User: The target is a LysR family transcriptional regulator from Actinomycetes, possibly just one domain: MDVKQLTALVAVADAGSVTRAAELLHLVQPAVTRQIHTLEQELGVPPFERSRAGMELTEPGRLMLERARRVLAELERSRAEIRPNPECCRES

The starting binder is a nanobody: QVKLQESGGGLVQPGESLTLSCAVSVRISSLSKMGWYRQAPGKQREMVASIRLNGGTEYLDSVKGRFTVSRDNTKNTVKLQMNSLKPEDTAIYYCNAERVAGFTYTEYWGQGTQVTVSS

The two are predicted to dock like this:
């Protein structure tokens, strides 16, 4: 379970679809789908289910989403306290 | 990078209403979640209301039924309608936004607007 899987979970949950999540992330849909699939394999249960309204969180997905936001926010806070290197938009 | 600017705070009597606005320097459709936090003197900052890109909302239990969060894509703002205000709602209210891009999670905060409900 890693940051890419958790970020994809948050993006899909907040956007309501893999298509819109991919747009938010500036990624192609297969990259997002693979992260969700890898997370599902690790959890042993699906975090989402398809419905007539699109992608919905399962109960395990809701629990994981709550934790995922806290983990991601804590990582950002830790980087800010240490004066971290920017991860994106940096030329080298 | 993302700028958030709150407005609409002020002094009101118990039972009155206020509408807070948060103007955003980027398209709000590029943000995964936006919302409102508040901090009263001597207390920890707490989430009051949030709205996800898909329209899903969440509220602090003590404000459910009184507060409503909404987006206005035309004006590129997020609003908090606060009805039936009580002295315990007195706090500095902060706009917050979350962005996910390239598997990077970032948070943004406004500078806050004071809401005071007289006792």

Where does it sit?

Model: All structures and binding changes here are computed predictions, unconfirmed by measurement. Numbering is sequential along each chain, without an antibody scheme.

The site is mostly helical. The binder's CDR1 and CDR2 loops gather around target Asp14. CDR3 covers target Lys4, Thr7, Ala11 and Leu25 and reaches Arg69, Leu72 and Ala73. Each design modifies the current lead, initially this nanobody, and its substitutions carry forward only if it takes over.

User: Binder Lys33 sits near the like charge of target Arg69, and Phe103 rests against target Lys4, Thr7, Leu27 and Gln35. Is binding lower or higher after Lys33 to Tyr and Phe103 to Glu?

Model: Far lower, by prediction, with no reliable bound arrangement. Replacing a well-packed ring with a carboxylate may cost more than easing charge repulsion gains, though either substitution could be responsible.

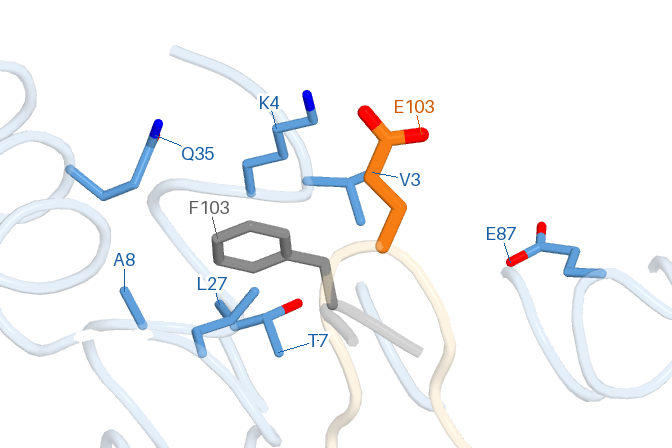
Phe103 to Glu, overlaid on the earlier pose, with the old side chain gray, the new one orange and target residues including Lys4, Thr7 and Leu27 blue. Here and below, any dashes link polar atoms that lie close in one sampled model; the text counts only contacts that most of the models share.

User: Binder Thr104 grazes target Thr7, and Glu107 grazes target Ala73 and Glu76. Would a design with Thr104 to Asn and Glu107 to Ala outcompete the current lead?

Model: Yes, it is predicted to, and it becomes the current lead. Neither new side chain makes much contact, but binder Tyr105 gains a backbone hydrogen bond with target Arg79. Removing an acid near target Glu76 may relieve repulsion.

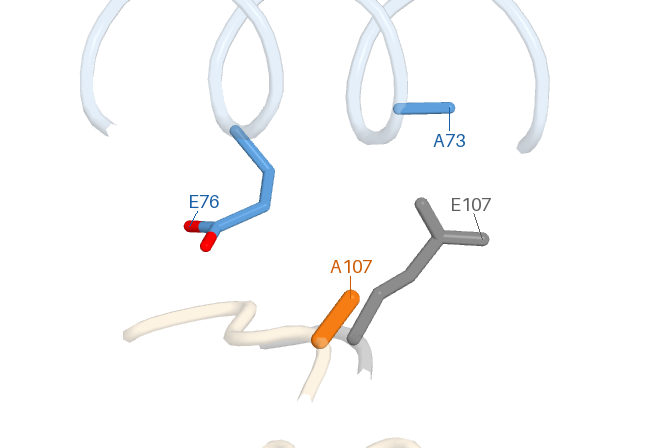
Glu107 to Ala, beside target Ala73 and Glu76.

User: Binder Arg52 lies against target Asp14, Leu53 contacts target Ala15, Arg20 and Leu24, and Ala107 brushes target Glu76. Where does a design with Arg52 to Tyr, Leu53 to Val and Ala107 to Asp stand?

Model: Far behind the current lead in predicted binding, with its placement uncertain. Disturbed CDR2 packing and an acid returning near target Glu76 could both contribute.

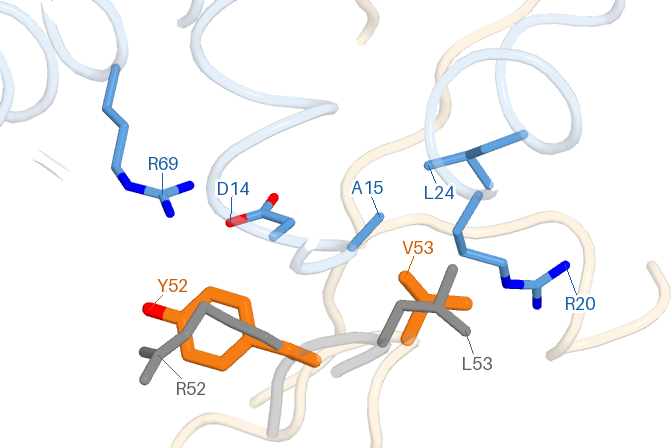
Arg52 to Tyr and Leu53 to Val, with target Asp14, Ala15, Arg20 and Leu24.

User: Binder Glu98 is near the like charge of target Asp14, while Tyr105 contacts target Leu72, Ala73, Glu76 and Arg79. Do Glu98 to Phe and Tyr105 to Leu improve binding?

Model: No, predicted binding is much worse. Phe98 finds no lasting partner, and Leu105 keeps only target Leu72. Leucine probably covers too little of this helix, and losing Glu98 also rules out the salt bridge it makes with target Arg69 in the starting model.

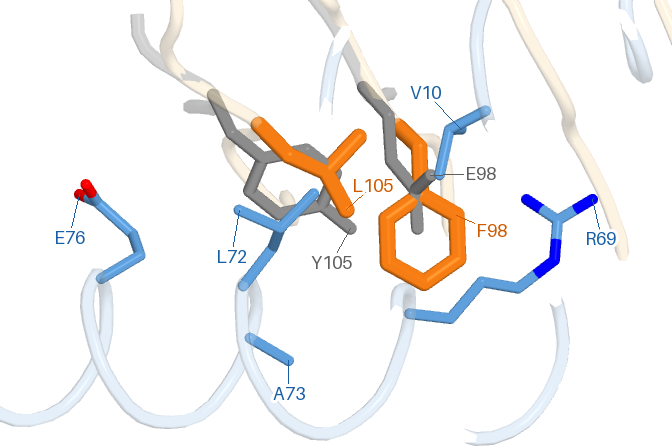
Glu98 to Phe and Tyr105 to Leu, with target Arg69, Leu72 and Ala73.

User: Binder Gly102 shares a backbone hydrogen bond with target Leu25, and Asn104 has no consistent contact. Is binding lower or higher after Gly102 to Glu and Asn104 to Thr?

Model: Higher in the prediction, so both join Ala107 in the current lead. Glu102 lies against target Lys4 and Leu27 and makes a backbone hydrogen bond with Thr7, while the restored Thr104 stays peripheral. Binder Val100 shifts onto target Val10 and Ala11. The loop seems to reseat, perhaps helped by an acid beside the lysine.

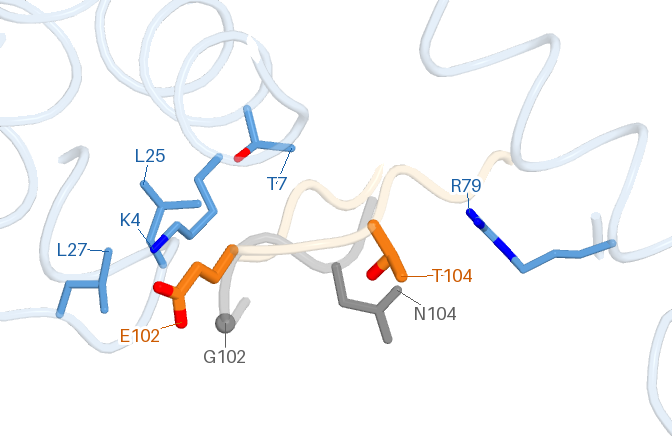
Gly102 to Glu and Asn104 to Thr, with target Lys4, Thr7, Leu27 and Arg79.

User: Binder Tyr105 now covers target Leu72 and Ala73, and Ala107 has no regular partner. Would Tyr105 to His with Ala107 to Leu outcompete the current lead?

Model: No, it is expected to lose. His105 keeps target Leu72 but loses Ala73, and Leu107 adds no stable contact. A smaller, more polar ring probably suits this nonpolar patch less well.

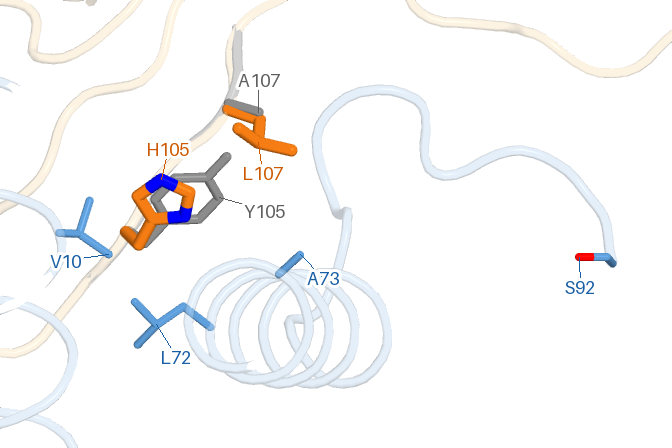
Tyr105 to His and Ala107 to Leu, with target Val10, Leu72 and Ala73.

User: Binder Ala101 has a backbone hydrogen bond with target Thr7. Where does Ala101 to Ser stand, paired with Ala107 to Leu at that unengaged position?

Model: Level with the current lead in predicted binding, so neither is kept. Ser101 preserves the bond, and Leu107 only skims target Ala73. A backbone interaction can plausibly accommodate either small side chain.

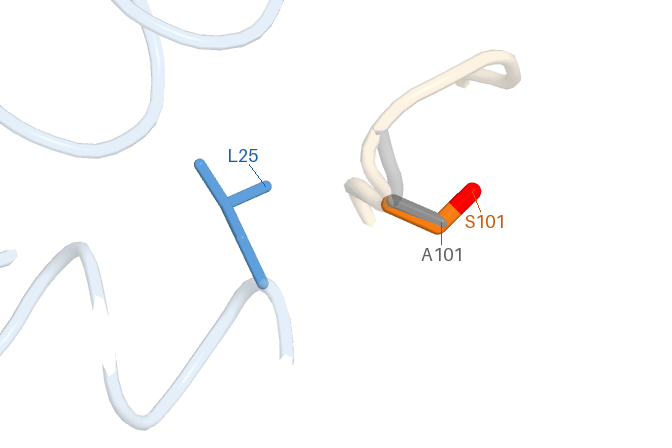
Ala101 to Ser, beside target Leu25.

User: Binder Ser32 touches target Asp14. Leu53 bonds to that residue backbone to backbone and nestles against target Ala15 and Leu24. Do Ser32 to Arg and Leu53 to Ile improve binding?

Model: No, they make predicted binding far worse, and no convincing complex emerges. Arginine may be too bulky despite its complementary charge, or isoleucine's branching near the backbone may disturb CDR2.

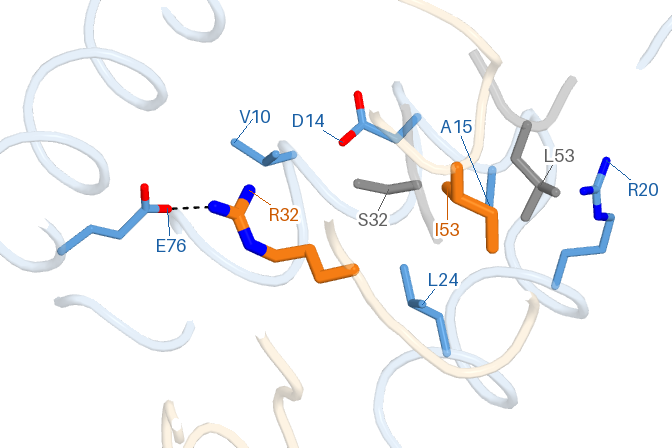
Ser32 to Arg and Leu53 to Ile, with target Asp14, Ala15 and Leu24.

User: Binder Ser30 brushes target Leu24, Lys33 is near target Arg69, and Arg52 leans on target Asp14. Is binding lower or higher after Ser30 to Ile, Lys33 to Met and Arg52 to Asn?

Model: Much lower, as modelled, with no dependable pose. Losing arginine beside the target's aspartate is one possible cause, but the three effects cannot be separated.

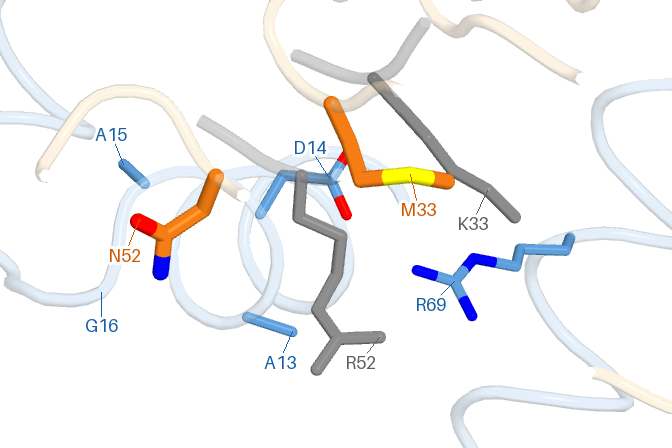
Arg52 to Asn and Lys33 to Met, with target Asp14 and Arg69.

User: Binder Asn54 contacts target Asp14 and Ala15, and Ala101 has its backbone bond with target Thr7. Would Asn54 to Ser with Ala101 to Ser outcompete the current lead?

Model: Plausibly not; predictions have them evenly matched, and the current lead stays. Both serines retain the backbone bonds, and Ser54 adds a hydrogen bond to the backbone of target Asp14. Asparagine's amide appears dispensable here.

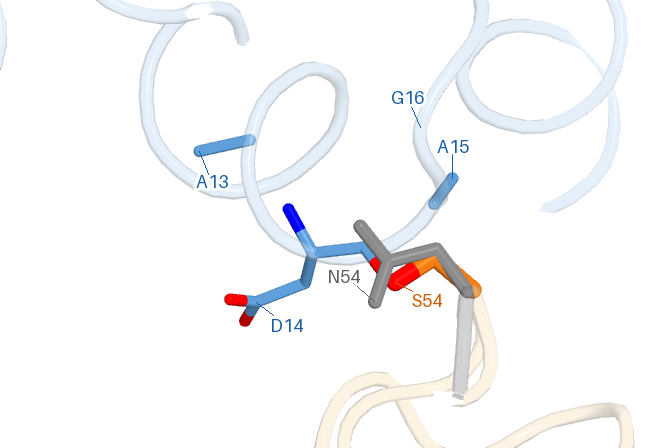
Asn54 to Ser, with target Ala13 through Gly16.

User: Binder Thr104 lightly touches target Thr7 and Arg79, as Thr106 does target Glu76. Where do Thr104 to Ile and Thr106 to Ser leave the design?

Model: About level in predicted binding, so neither carries forward. Both remain at the fringe of the interface, and contacts gained and lost elsewhere may balance out.

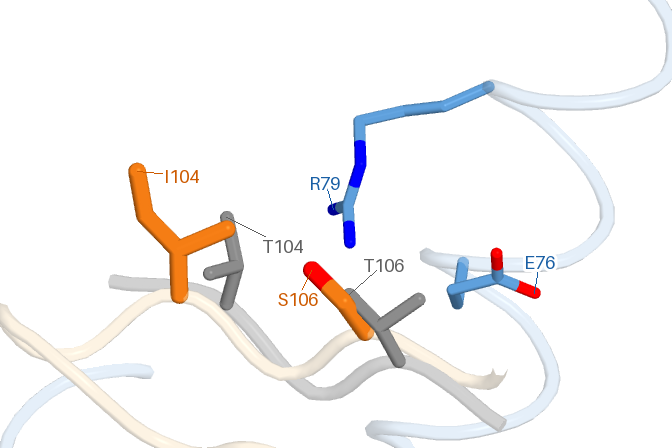
Thr104 to Ile and Thr106 to Ser, with target Glu76 and Arg79.

User: Binder Ser30 skims target Leu24, while Val100 sits among target Thr7, Val10, Ala11 and Leu25. Do Ser30 to Gln and Val100 to Asn improve binding?

Model: No, computed binding falls sharply, and the binder has no clear placement. Burying a polar amide in that largely nonpolar patch is a likely cost, although Gln30 could contribute.

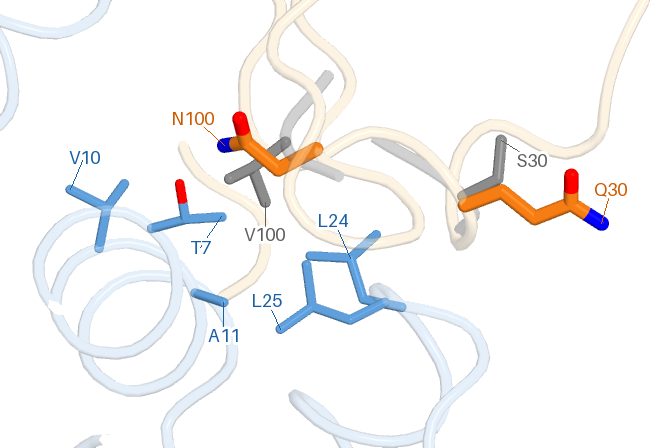
Val100 to Asn and Ser30 to Gln, with target Val10, Ala11, Leu24 and Leu25.

User: Binder Glu102 contacts target Lys4, Thr7 and Leu27, while Ala107 remains unengaged. Is binding lower or higher after Glu102 to Leu and Ala107 to His?

Model: Lower, according to the prediction. Yet Leu102 keeps those contacts and His107 hydrogen-bonds to target Glu76, though binder Tyr105 loses target Ala73. The contacts alone explain little; losing the negative charge near target Lys4 may matter.

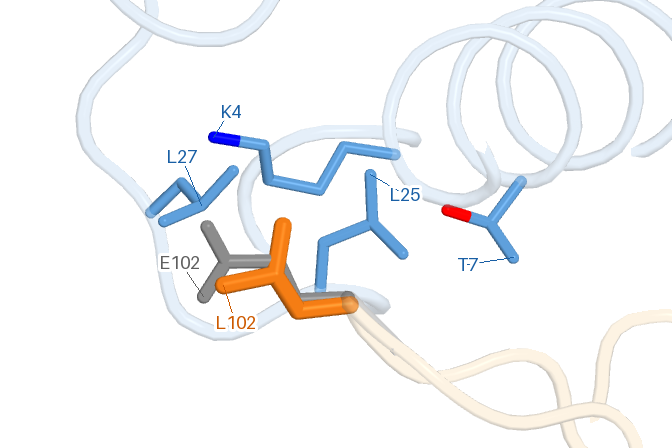
Glu102 to Leu, with target Lys4, Thr7 and Leu27.

User: Binder Ser32 and Asn54 both meet target Asp14, and Thr104 grazes target Thr7 and Arg79. Would Ser32 to Thr, Asn54 to Asp and Thr104 to Arg together outcompete the current lead?

Model: No, the design is predicted to lose heavily and cannot be placed reliably. Asp54 may repel target Asp14, Arg104 may repel target Arg79, and Thr32 may crowd its neighbors.

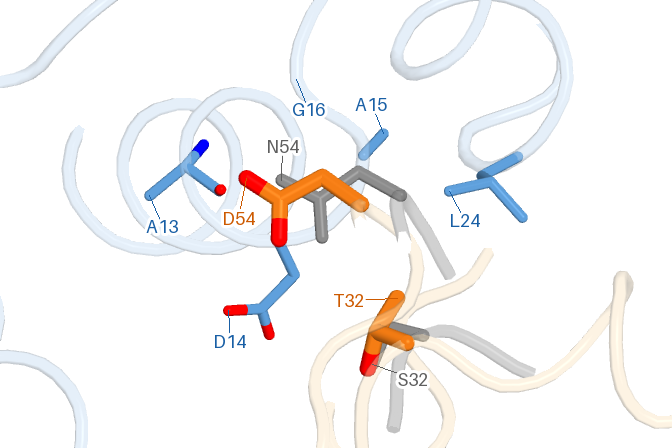
Asn54 to Asp and Ser32 to Thr, with target Ala13, Asp14 and Ala15.

User: Binder Ala101 and Glu102 both have backbone bonds with target Thr7, and Glu102 also meets target Lys4 and Leu27. Where does Ala101 to Glu with Glu102 to Gly stand?

Model: Behind the current lead in modelled binding. Glu101 hydrogen-bonds to target His26, and Gly102 returns to the backbone of target Leu25. An acid one position earlier apparently cannot replace the one beside target Lys4.

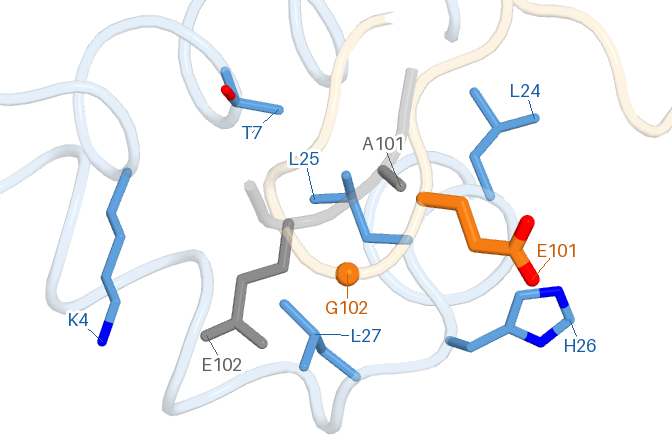
Ala101 to Glu and Glu102 to Gly, with target Lys4, Leu25 and His26.

User: Binder Val100 occupies the patch formed by target Thr7, Val10, Ala11 and Leu25, and Ala107 lacks a partner. Do Val100 to Phe and Ala107 to Gly improve binding?

Model: No, expected binding is far worse, with no trustworthy pose. The ring may be too large for the space valine fills, and glycine may also loosen the loop.

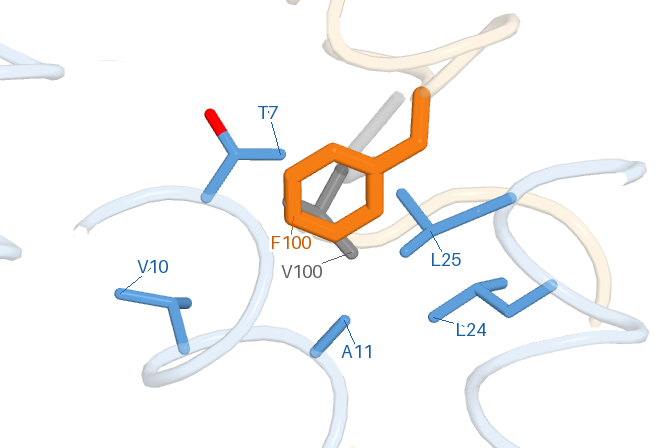
Val100 to Phe, with target Thr7, Val10, Ala11 and Leu25.

User: Binder Tyr105 rests on target Leu72 and Ala73, and Tyr108 makes no lasting contact. Is binding lower or higher after Tyr105 to Phe and Tyr108 to Arg?

Model: Neither; it is predicted to be essentially the same, and the current lead stays. Phe105 keeps both contacts and adds target Val10, while Arg108 just reaches target Cys88. The ring at 105 seems to matter more than its hydroxyl.

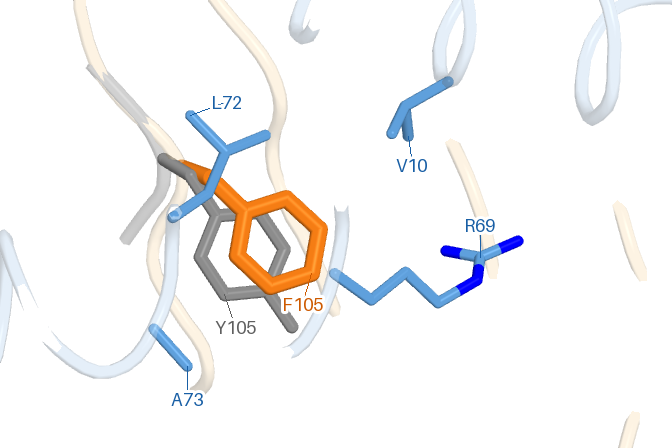
Tyr105 to Phe, with target Val10, Leu72 and Ala73.

User: Binder Glu102 meets target Lys4, Thr7 and Leu27, while Tyr108 is unengaged. Would Glu102 to Trp with Tyr108 to Arg outcompete the current lead?

Model: No, it is predicted to lose by a wide margin, even though Trp102 also spreads onto target Leu25 and Gln35. The backbone bonds from binder positions 101 and 102 to target Thr7 disappear. Since Arg108 is tolerated in the previous design, tryptophan's bulk and lack of charge are the likelier causes.

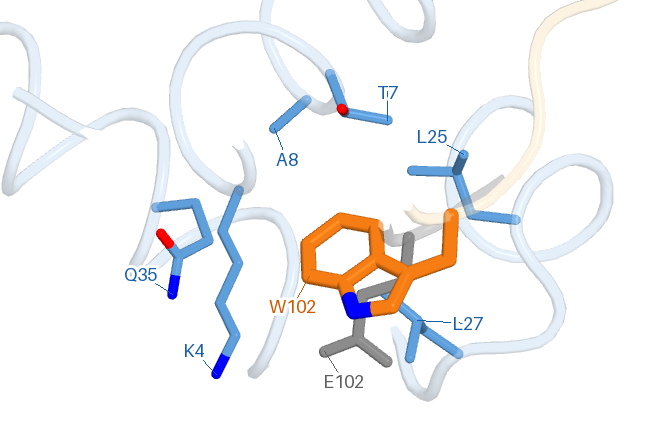
Glu102 to Trp, with target Lys4, Thr7, Leu27 and Gln35.

User: Binder Ser32 touches target Asp14, Asn54 contacts target Asp14 and Ala15, and Ala107 has no stable contact. Where does a design with Ser32 to Asn, Asn54 to Ser and Ala107 to Leu stand?

Model: Ahead in predicted binding, making it the current lead. Asn32 adds a hydrogen bond to target Asp14, Ser54 keeps the backbone bond there, and Leu107 brushes target Ala73. Ser54 and Leu107 each appear in neutral designs, which points toward Asn32, though it is never tested alone.

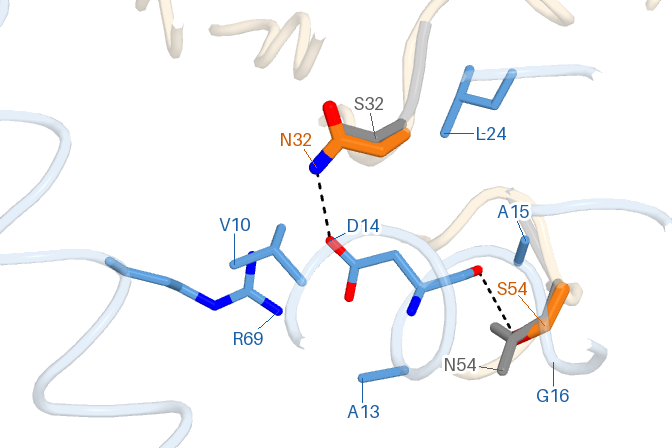
Ser32 to Asn and Asn54 to Ser, with target Ala13, Asp14 and Ala15.

User: Which design is best overall?

Model: That one, with a confidently modelled interface and far better predicted binding than the start. It carries Ser32 to Asn, Asn54 to Ser, Gly102 to Glu and Glu107 to Leu.

Its sequence is: QVKLQESGGGLVQPGESLTLSCAVSVRISSLNKMGWYRQAPGKQREMVASIRLSGGTEYLDSVKGRFTVSRDNTKNTVKLQMNSLKPEDTAIYYCNAERVAEFTYTLYWGQGTQVTVSS

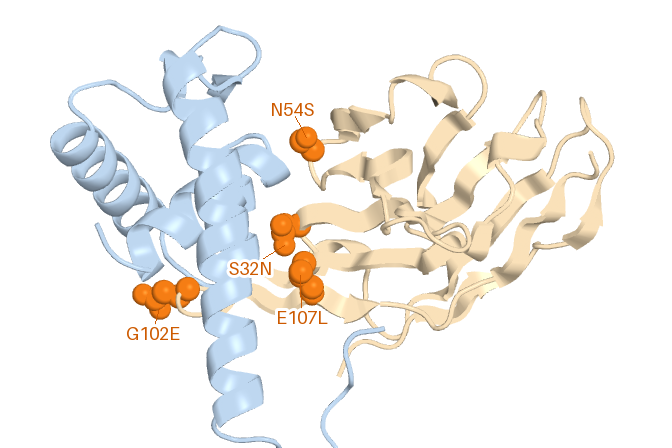
The final complex, with the target pale blue, the binder pale orange and side chains that differ from the start as orange spheres.

User: What does this target want from a binder?

Model: Around target Asp14, the predictions favor a modestly sized hydrogen-bond donor at binder position 32, backbone bonds from Leu53 and a small neutral residue at 54, and keeping Arg52. In CDR3, they favor compact, nonpolar Val100 against target Val10, Ala11 and Leu25, glutamate at 102 beside target Lys4, and tyrosine or phenylalanine at 105 over target Leu72 and Ala73.

They also support retaining binder Lys33, Glu98 and Phe103, although these only change alongside other residues. Binder positions 104, 106 and 108 tolerate some variation.

The predictions disfavor acids at binder positions 54 and 107, near target Asp14 and Glu76, and bulky replacements at 32, 100 or 102. Matching local charge and shape appears to count for more than adding contacts.